A minibinder for a putative restriction endonuclease domain protein from Haliscomenobacter

The target is a putative restriction endonuclease domain-containing protein from Haliscomenobacter, and the chain shown may be one domain of it: MTITASKTFTIEEYLELEERSLTKHEYHNGKILEMAGGTTVHNQLGGKIITQLNIAVDSAEKTFLVYTSDMKIWIDNFKRFVYPDAVTIAIKPEYYDNRRDIITNPLLIVEVSSAGTETYDRNGKFDLYRTLPSLQEYLIVSQEMHHVSRYFREAPDLWRTSDYFKLDEMIPLQSMGVEIPMLGIYRGVELD
The binder is a 64-residue minibinder, which begins as: MSEKEQLMRQLEIKLQHLDVERDDTKYFLAKAREQGKEEYAEELREHLEEVEAMMKEVEEKLAQ

Structure prediction before any mutation:
Amino acid sequence: MTITASKTFTIEEYLELEERSLTKHEYHNGKILEMAGGTTVHNQLGGKIITQLNIAVDSAEKTFLVYTSDMKIWIDNFKRFVYPDAVTIAIKPEYYDNRRDIITNPLLIVEVSSAGTETYDRNGKFDLYRTLPSLQEYLIVSQEMHHVSRYFREAPDLWRTSDYFKLDEMIPLQSMGVEIPMLGIYRGVELD
Amino acid sequence: MSEKEQLMRQLEIKLQHLDVERDDTKYFLAKAREQGKEEYAEELREHLEEVEAMMKEVEEKLAQ
């Protein structure tokens, strides 16, 4: 049996469904994806990331906003509604259709990546995210080993990648002028 | 919900995600070829094969 999207949904149909749903769904140009619950490791790393981002921003007395995986992001070029694992905004969120639960201008996106999704996170998902004009940084946090990949936008069409493996390393977040420690992300996490 | 029903549900969700990943990989593969990005295109081609193989495996499990 070939599984294809035999039914496509309009944005309005998706938003109505999502309002009534007990679980989160992403929208991908007519297709609706249910978001599976994360493993304990995925959840733990997500929490660590949020913690480290807020510590860094507050300690530097900066005004960036940090949002969790419950914040919906609109990607206009590819007609997507997604929930990245963490998002930061400069000072002022911009909204889809004046909806305060959907933002359009992430500065930094973080994905906690599993073995089955890492290649897509590095390729297709990054290619979608980098169409957001506001996006300056993208992090992939590995669930399999101590590894964070950092993508930084040096110019509109030029991205630089850096990889961090050692727990005593600091990850620079140039978009916000702060840094976060690898140890802060991974301390106490038993990796899959 | 039974253990089998939970497994089938998770496989259906996984297939939904693989379907989107397949479509995206196909799209960006075509773009990479148009732009002459040969090394990236080869990486995407290999990934597409992996995604298609995983989709077939999931489909077989769903048919059981």
Every structure and every outcome described here is computed by a structure prediction model, and none has been tested in the laboratory.

Could you kindly advise me whether D24R weakens or strengthens the grip of this binder on the target? It is predicted to weaken it, and by a wide margin. In the incumbent, which is the starting design, D24 sits on the binder's first helix, where it forms a salt bridge with the target's R80 and also hydrogen-bonds and packs against the target's Y120. With R24 the model finds no reliable placement for the binder, so there are no new contacts to read. The likely reason is charge: arginine puts a positive group where the target already has one. The incumbent keeps D24.

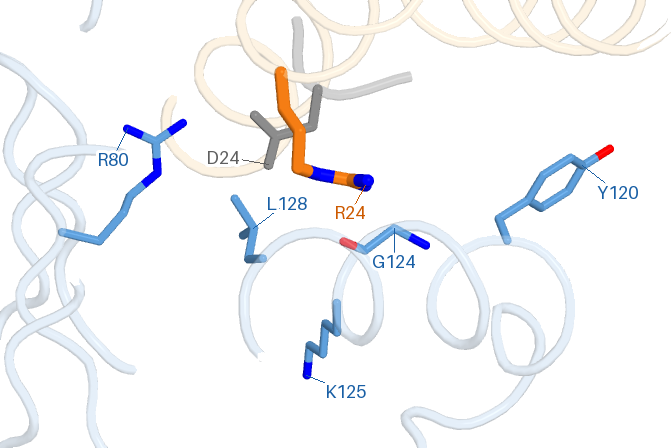
D24R on the binder, with target residues R80, Y120, G124, K125 and L128; the old side chain is gray, the new one orange and the target blue. The close-ups each come from a single predicted structure, whose polar contacts are dashed; the discussion ignores those that don't recur across predictions.

I wonder if you could help me understand the effect of D19G together with V20D on how well the binder recognises the target. Recognition is predicted to suffer. Both residues are on the first helix. D19 makes a salt bridge with the target's K31, and G19, having no side chain, makes no steady contact. V20 rests against H28 and L33 on the target's strands; D20 still does, and adds a hydrogen bond to H28 and a salt bridge with R80. Elsewhere, Q16 loses its hydrogen bond to the backbone of E34, and H17 loses M35. The new polar contacts evidently don't make up for the change, perhaps because a charged group suits the neighbourhood of L33 less well than valine. The two substitutions came together, so neither can be blamed alone, and neither is kept.

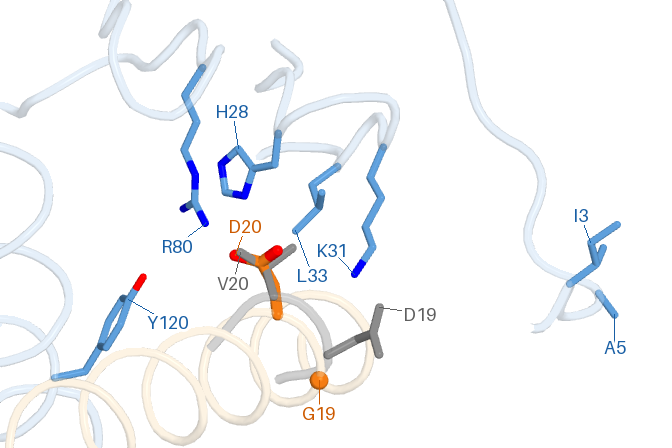
D19G and V20D on the binder, with target residues including H28, K31, L33 and R80.

Tighter or looser binding after R9P and E21V? Neither, really: the prediction is about the same. R9, near the start of the first helix, has a salt bridge with the target's E34, which the uncharged P9 cannot make. E21 lies against Y120, and V21 does too. I13 and Q16 also lose their contacts with E34, while H47 on the second helix gains one with Y120. It seems that the salt bridge from R9 is not essential, at least in this pairing. The incumbent stays as it was.

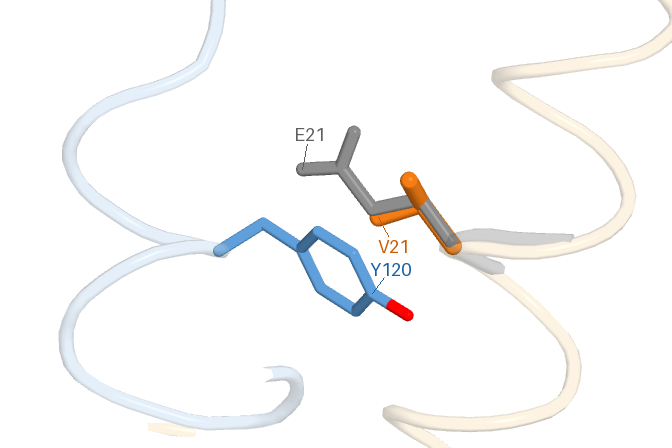
E21V on the binder, with target residue Y120.

Could you kindly advise me whether D24E with Y40N weakens or strengthens the grip of this binder on the target? The pair is predicted to weaken it greatly. E24 keeps the negative charge, and with it the salt bridge to R80 and both contacts with Y120. Y40, on the second helix, packs against the target's N123 and hydrogen-bonds to D127, whereas N40 holds on to nothing steadily. Contacts from H17 to M35, F28 to G124 and L44 to N123 go as well. Suspicion falls on Y40N, since asparagine is smaller and lacks the aromatic ring, but this mutant can't separate the two substitutions. Neither is carried forward.

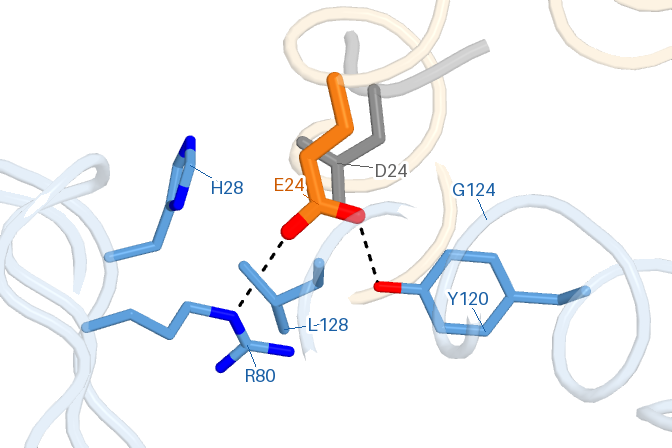
D24E on the binder, with target residues H28, R80, Y120, G124 and L128.

I wonder if you could help me understand the effect of H47S on how well the binder recognises the target. Recognition is predicted to improve. H47, on the second helix, packs against the target's T119; S47 instead forms a hydrogen bond to N123. Nearby, Y40 now also packs on D127, and E50 gains a hydrogen bond to T119. On the other side, Q16 loses its hydrogen bond to the backbone of E34, and H17 its contact with M35. A small polar side chain may simply fit this polar patch better than the bulkier histidine. H47S is kept, and the mutant becomes the incumbent.

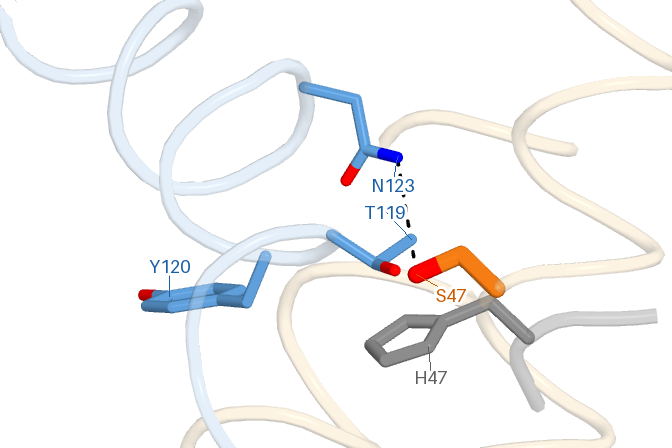
H47S on the binder, with target residues T119, Y120 and N123.

Tighter or looser binding after M54R? Neither, really, according to the prediction. M54, towards the end of the second helix, only grazes G116 in a target loop, and R54 makes no steady contact at all. With so little there to lose, a small effect is unsurprising. M54 stays.

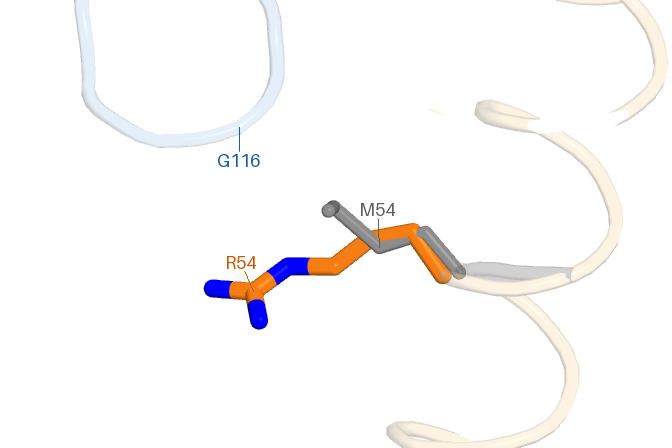
M54R on the binder, with target residue G116.

Could you kindly advise me whether Q10M, Q16G and K26Q together weaken or strengthen the grip of this binder on the target? Neither: the predicted grip is essentially unchanged. All three positions are on the first helix, and none does much in the incumbent. Q10 and K26 have no steady partner, and Q16 just brushes L33. Afterwards M10 lightly meets A36, G16 still brushes L33, and Q26 remains without a partner. These positions probably lie at the margin of the interface. None of the three substitutions is adopted.

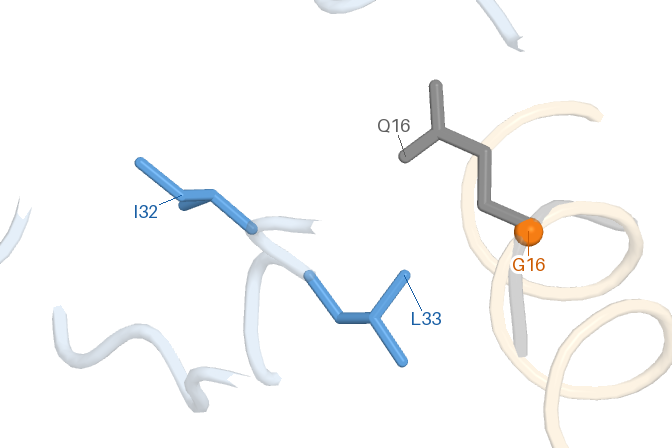
Q16G on the binder, with target residues I32 and L33.

I wonder if you could help me understand the effect of D24K with S47F on how well the binder recognises the target. Recognition is predicted to suffer badly. D24 is still the partner of R80 and Y120, and S47 hydrogen-bonds to N123. In the mutant the model cannot place the binder with any confidence, so the fate of those contacts is unknown. Lysine, like the arginine tried here before, brings a positive charge towards R80, which is a plausible cause. What the large aromatic F47 adds to the damage cannot be told. The incumbent keeps D24 and S47.

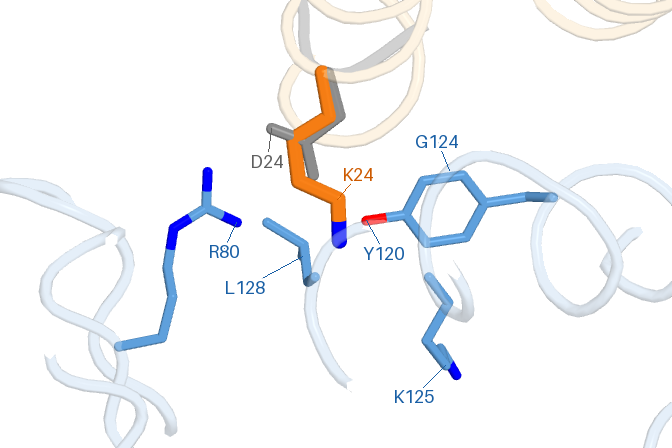
D24K on the binder, laid onto the earlier design's pose, with target residues R80, Y120, G124, K125 and L128.

Tighter or looser binding after H17N and E21R? Looser, and the predicted loss is large. Yet N17 keeps what H17 had on the first helix: packing against L33 and a hydrogen bond to the backbone of E34. R21 still lies on Y120 and even gains a hydrogen bond to the backbone of G116. The one listed loss is the hydrogen bond from S47 to N123. These contacts do not account for so large a drop, nor do they show which substitution matters more. Both are dropped.

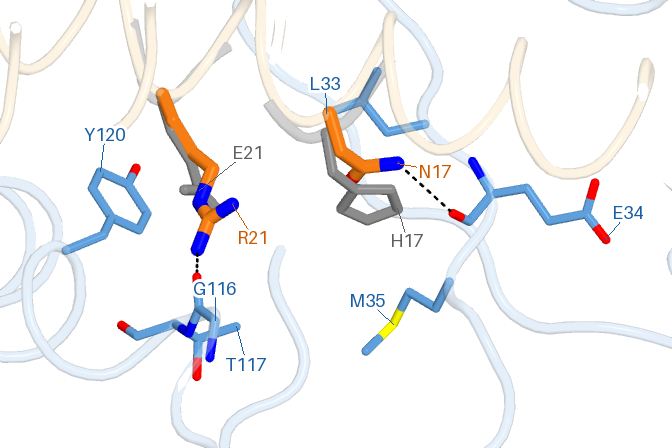
H17N and E21R on the binder, with target residues including L33, E34, G116 and Y120.

Could you kindly advise me whether H17F, E21D and D24A together weaken or strengthen the grip of this binder on the target? They are predicted to weaken it severely. Three contact residues of the first helix change at once: H17 at L33 and E34, E21 at Y120, and D24 at R80 and Y120. No trustworthy pose comes back, so nothing can be said about the new side chains' contacts. Alanine has no charge to offer R80, which may well contribute, but the three effects are not separated. The incumbent is unchanged.

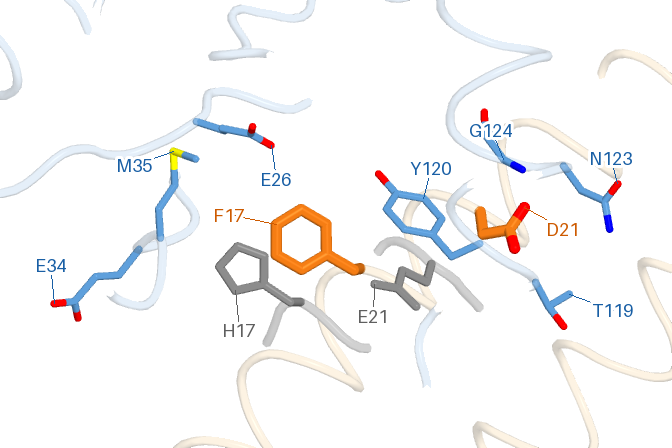
H17F and E21D on the binder, with target residues including E34, M35, Y120 and N123.

I wonder if you could help me understand the effect of R9K with F28H on how well the binder recognises the target. Recognition is predicted to suffer greatly. R9 pairs with E34, and lysine would keep the positive charge. F28, further along the first helix, packs against F78, G124, D127 and L128. The model gives no dependable pose for the mutant. The more polar histidine may be a poor substitute for phenylalanine beside F78 and L128, though R9K has not been cleared. Neither substitution is kept.

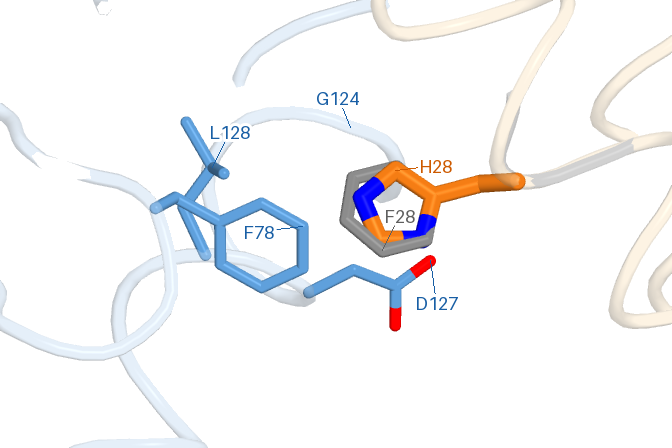
F28H on the binder, laid onto the earlier design's pose, with target residues F78, G124, D127 and L128.

Tighter or looser binding after V20A? Neither, really: the predicted result is about the same. V20 packs against H28 and L33, and the smaller A20 only skims them. The salt bridge between D19 and K31 disappears too. Apparently the interface can spare some bulk here, as alanine is at least still nonpolar. V20 remains in the incumbent.

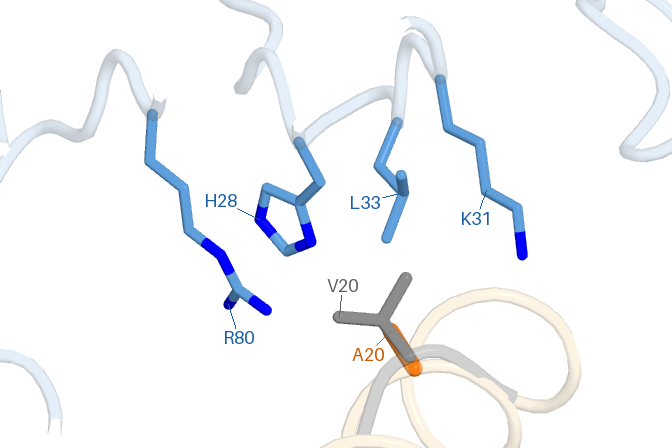
V20A on the binder, with target residues H28, K31, L33 and R80.

Could you kindly advise me whether H17I weakens or strengthens the grip of this binder on the target? It is predicted to weaken it. H17 packs on L33 and hydrogen-bonds to the backbone of E34. I17 makes only light contact with L33, E34 and A36, and S47 loses its hydrogen bond to N123. Isoleucine's side chain cannot form hydrogen bonds, which probably explains at least part of the loss. This substitution was made alone, so the result belongs to position 17. H17 stays.

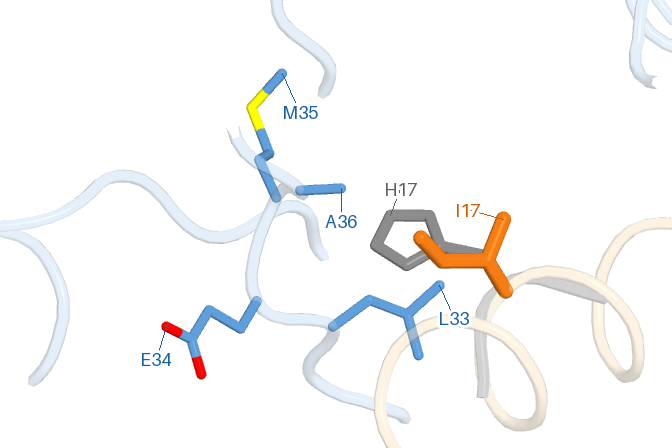
H17I on the binder, with target residues L33, E34, M35 and A36.

I wonder if you could help me understand the effect of E21L with E43L on how well the binder recognises the target. Recognition is predicted to suffer greatly. On paper little has moved: L21 lies against Y120 as E21 did, and L43, on the second helix, grazes N123 just as E43 did. The contacts therefore leave the drop unexplained, and the blame cannot be divided. Both glutamates stay.

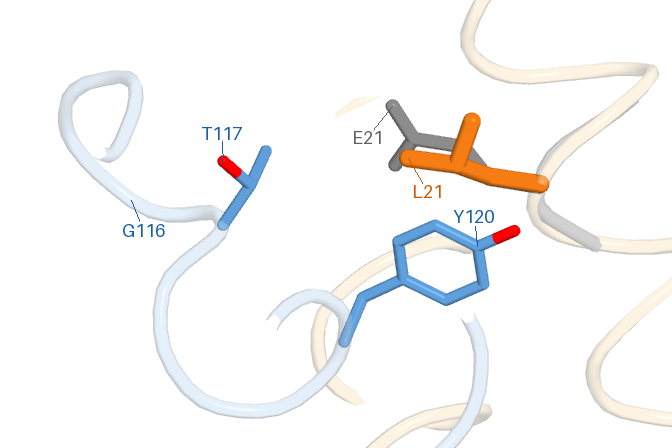
E21L on the binder, with target residues G116, T117 and Y120.

Tighter or looser binding after T25V? Neither, really, by the prediction. T25, on the first helix, lightly touches Y120 and N123; V25 touches only Y120, and Y40 no longer packs on N123. Valine is close to threonine in size, which fits the small effect. The incumbent keeps T25.

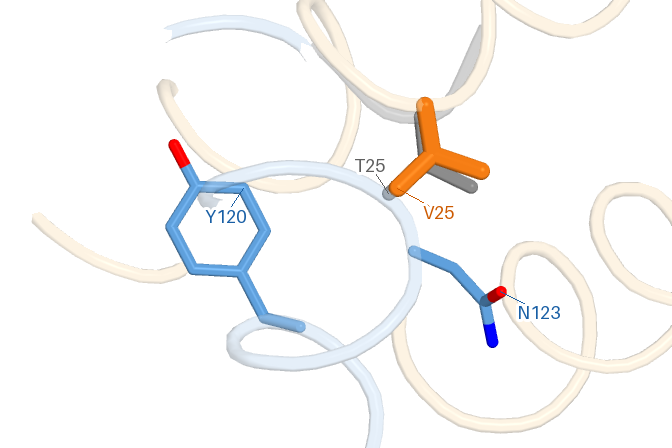
T25V on the binder, with target residues Y120 and N123.

Could you kindly advise me whether E50V with V51I weakens or strengthens the grip of this binder on the target? The pair is predicted to strengthen it. On the second helix, E50 hydrogen-bonds to T119, while V51 has no steady partner. Afterwards V50 and I51 both pack against T119. In exchange, Y40 loses its packing on N123, and S47 its hydrogen bond there. Nonpolar side chains may suit the methyl group of T119, but the credit is shared between the two. Both are kept, and this mutant is the new incumbent.

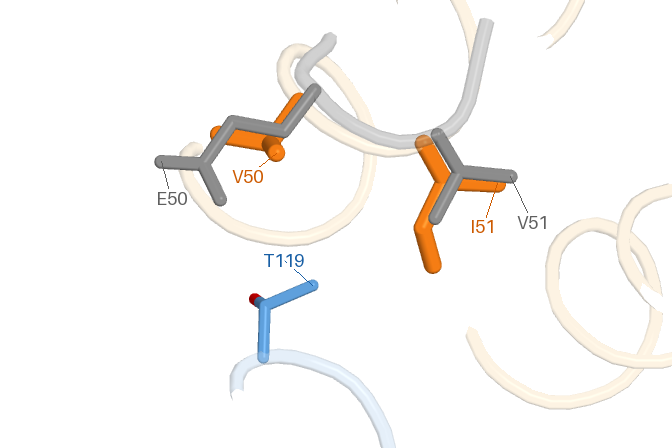
E50V and V51I on the binder, with target residue T119.

I wonder if you could help me understand the effect of I13R with F28T on how well the binder recognises the target. Recognition is predicted to suffer badly. On the first helix, R13 still packs on E34 and reaches A36. T28 hydrogen-bonds to D127 and packs on it, but gives up F78 and L128. Y40 loses its contacts with N123 and D127, while H17 gains M35 and S47 gains T119. Threonine is probably too small and polar to stand in for phenylalanine, although I13R was changed at the same time. Neither is adopted.

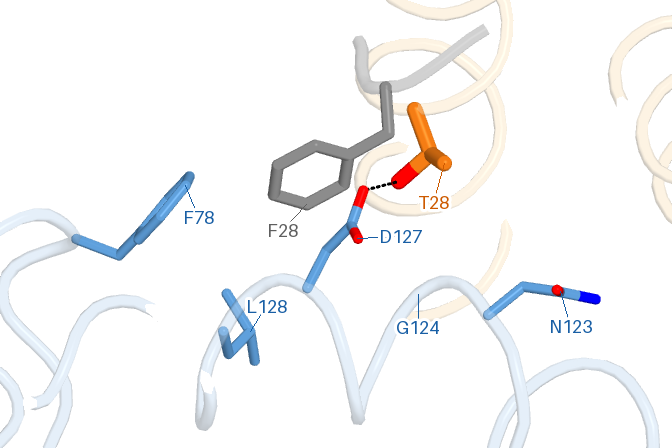
F28T on the binder, with target residues F78, N123, G124, D127 and L128.

Tighter or looser binding after R9H, Y40H and E43R? Tighter, the model predicts. H9 replaces the salt bridge to E34 with a hydrogen bond. Y40 hydrogen-bonds to D127 and the backbone of N123 and packs on D127; H40 hydrogen-bonds to both D127 and R130. R43 only skims N123, as E43 did. Histidine is polar as well as aromatic, which may suit this charged pair on the target, but no single substitution can claim the gain. All three are kept.

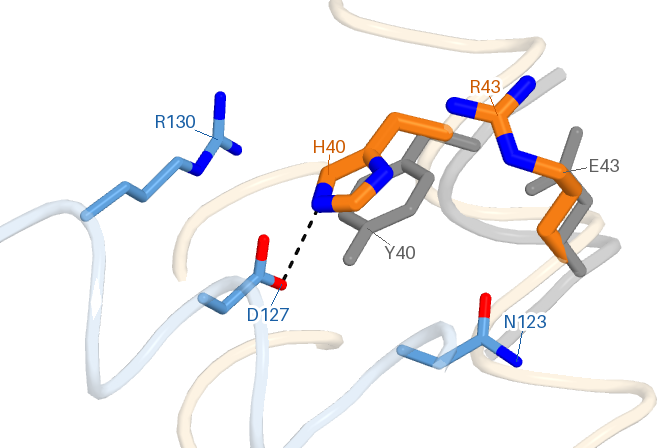
Y40H and E43R on the binder, with target residues N123, D127 and R130.

That last mutant is the overall best, predicted to bind far better than the starting design. It carries R9H, Y40H, E43R, H47S, E50V and V51I: MSEKEQLMHQLEIKLQHLDVERDDTKYFLAKAREQGKEEHAERLRESLEVIEAMMKEVEEKLAQ

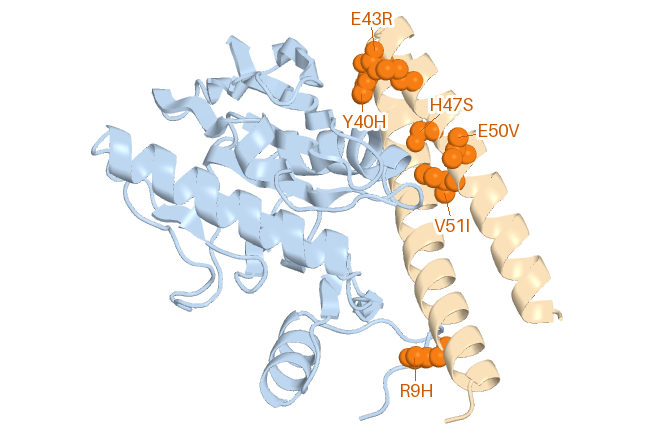
The whole final complex, with the target pale blue, the binder pale orange and the side chains that differ from the start shown as orange spheres.

What, then, does this target want from a binder? The predictions favor a first helix with an acid at position 24, facing R80 and Y120. Every mutant without one there does far worse, and D24R does so alone. Glutamate keeps the contacts, but was tried only beside Y40N, so it remains an open question. At position 28 they favor a large aromatic against F78 and L128; histidine and threonine both accompany large losses, each with a second substitution present. Position 17 wants a side chain that can hydrogen-bond to the backbone of E34, as the loss with isoleucine suggests, though H17N did not rescue its pairing with E21R. Position 20 is best left nonpolar: alanine is tolerated, while aspartate came with a loss shared with D19G.

On the second helix, the predictions favor a small polar residue at 47, near T119 and N123, and nonpolar residues at 50 and 51 against T119. Position 40 seems to need a side chain that reaches D127. Tyrosine and histidine both do, and asparagine does not.

Some positions are more forgiving or less clear. R9's salt bridge with E34 looks replaceable, and positions 10, 16, 25, 26 and 54 matter little in the swaps tried. Position 21 gives no simple rule, since valine passes in one pairing while leucine, arginine and aspartate all appear in poor mutants. Contacts such as D23 with K31 and Y27 with F78 were never tested. Above all, avoid a positive charge facing R80, and don't assume that preserved contacts mean preserved binding.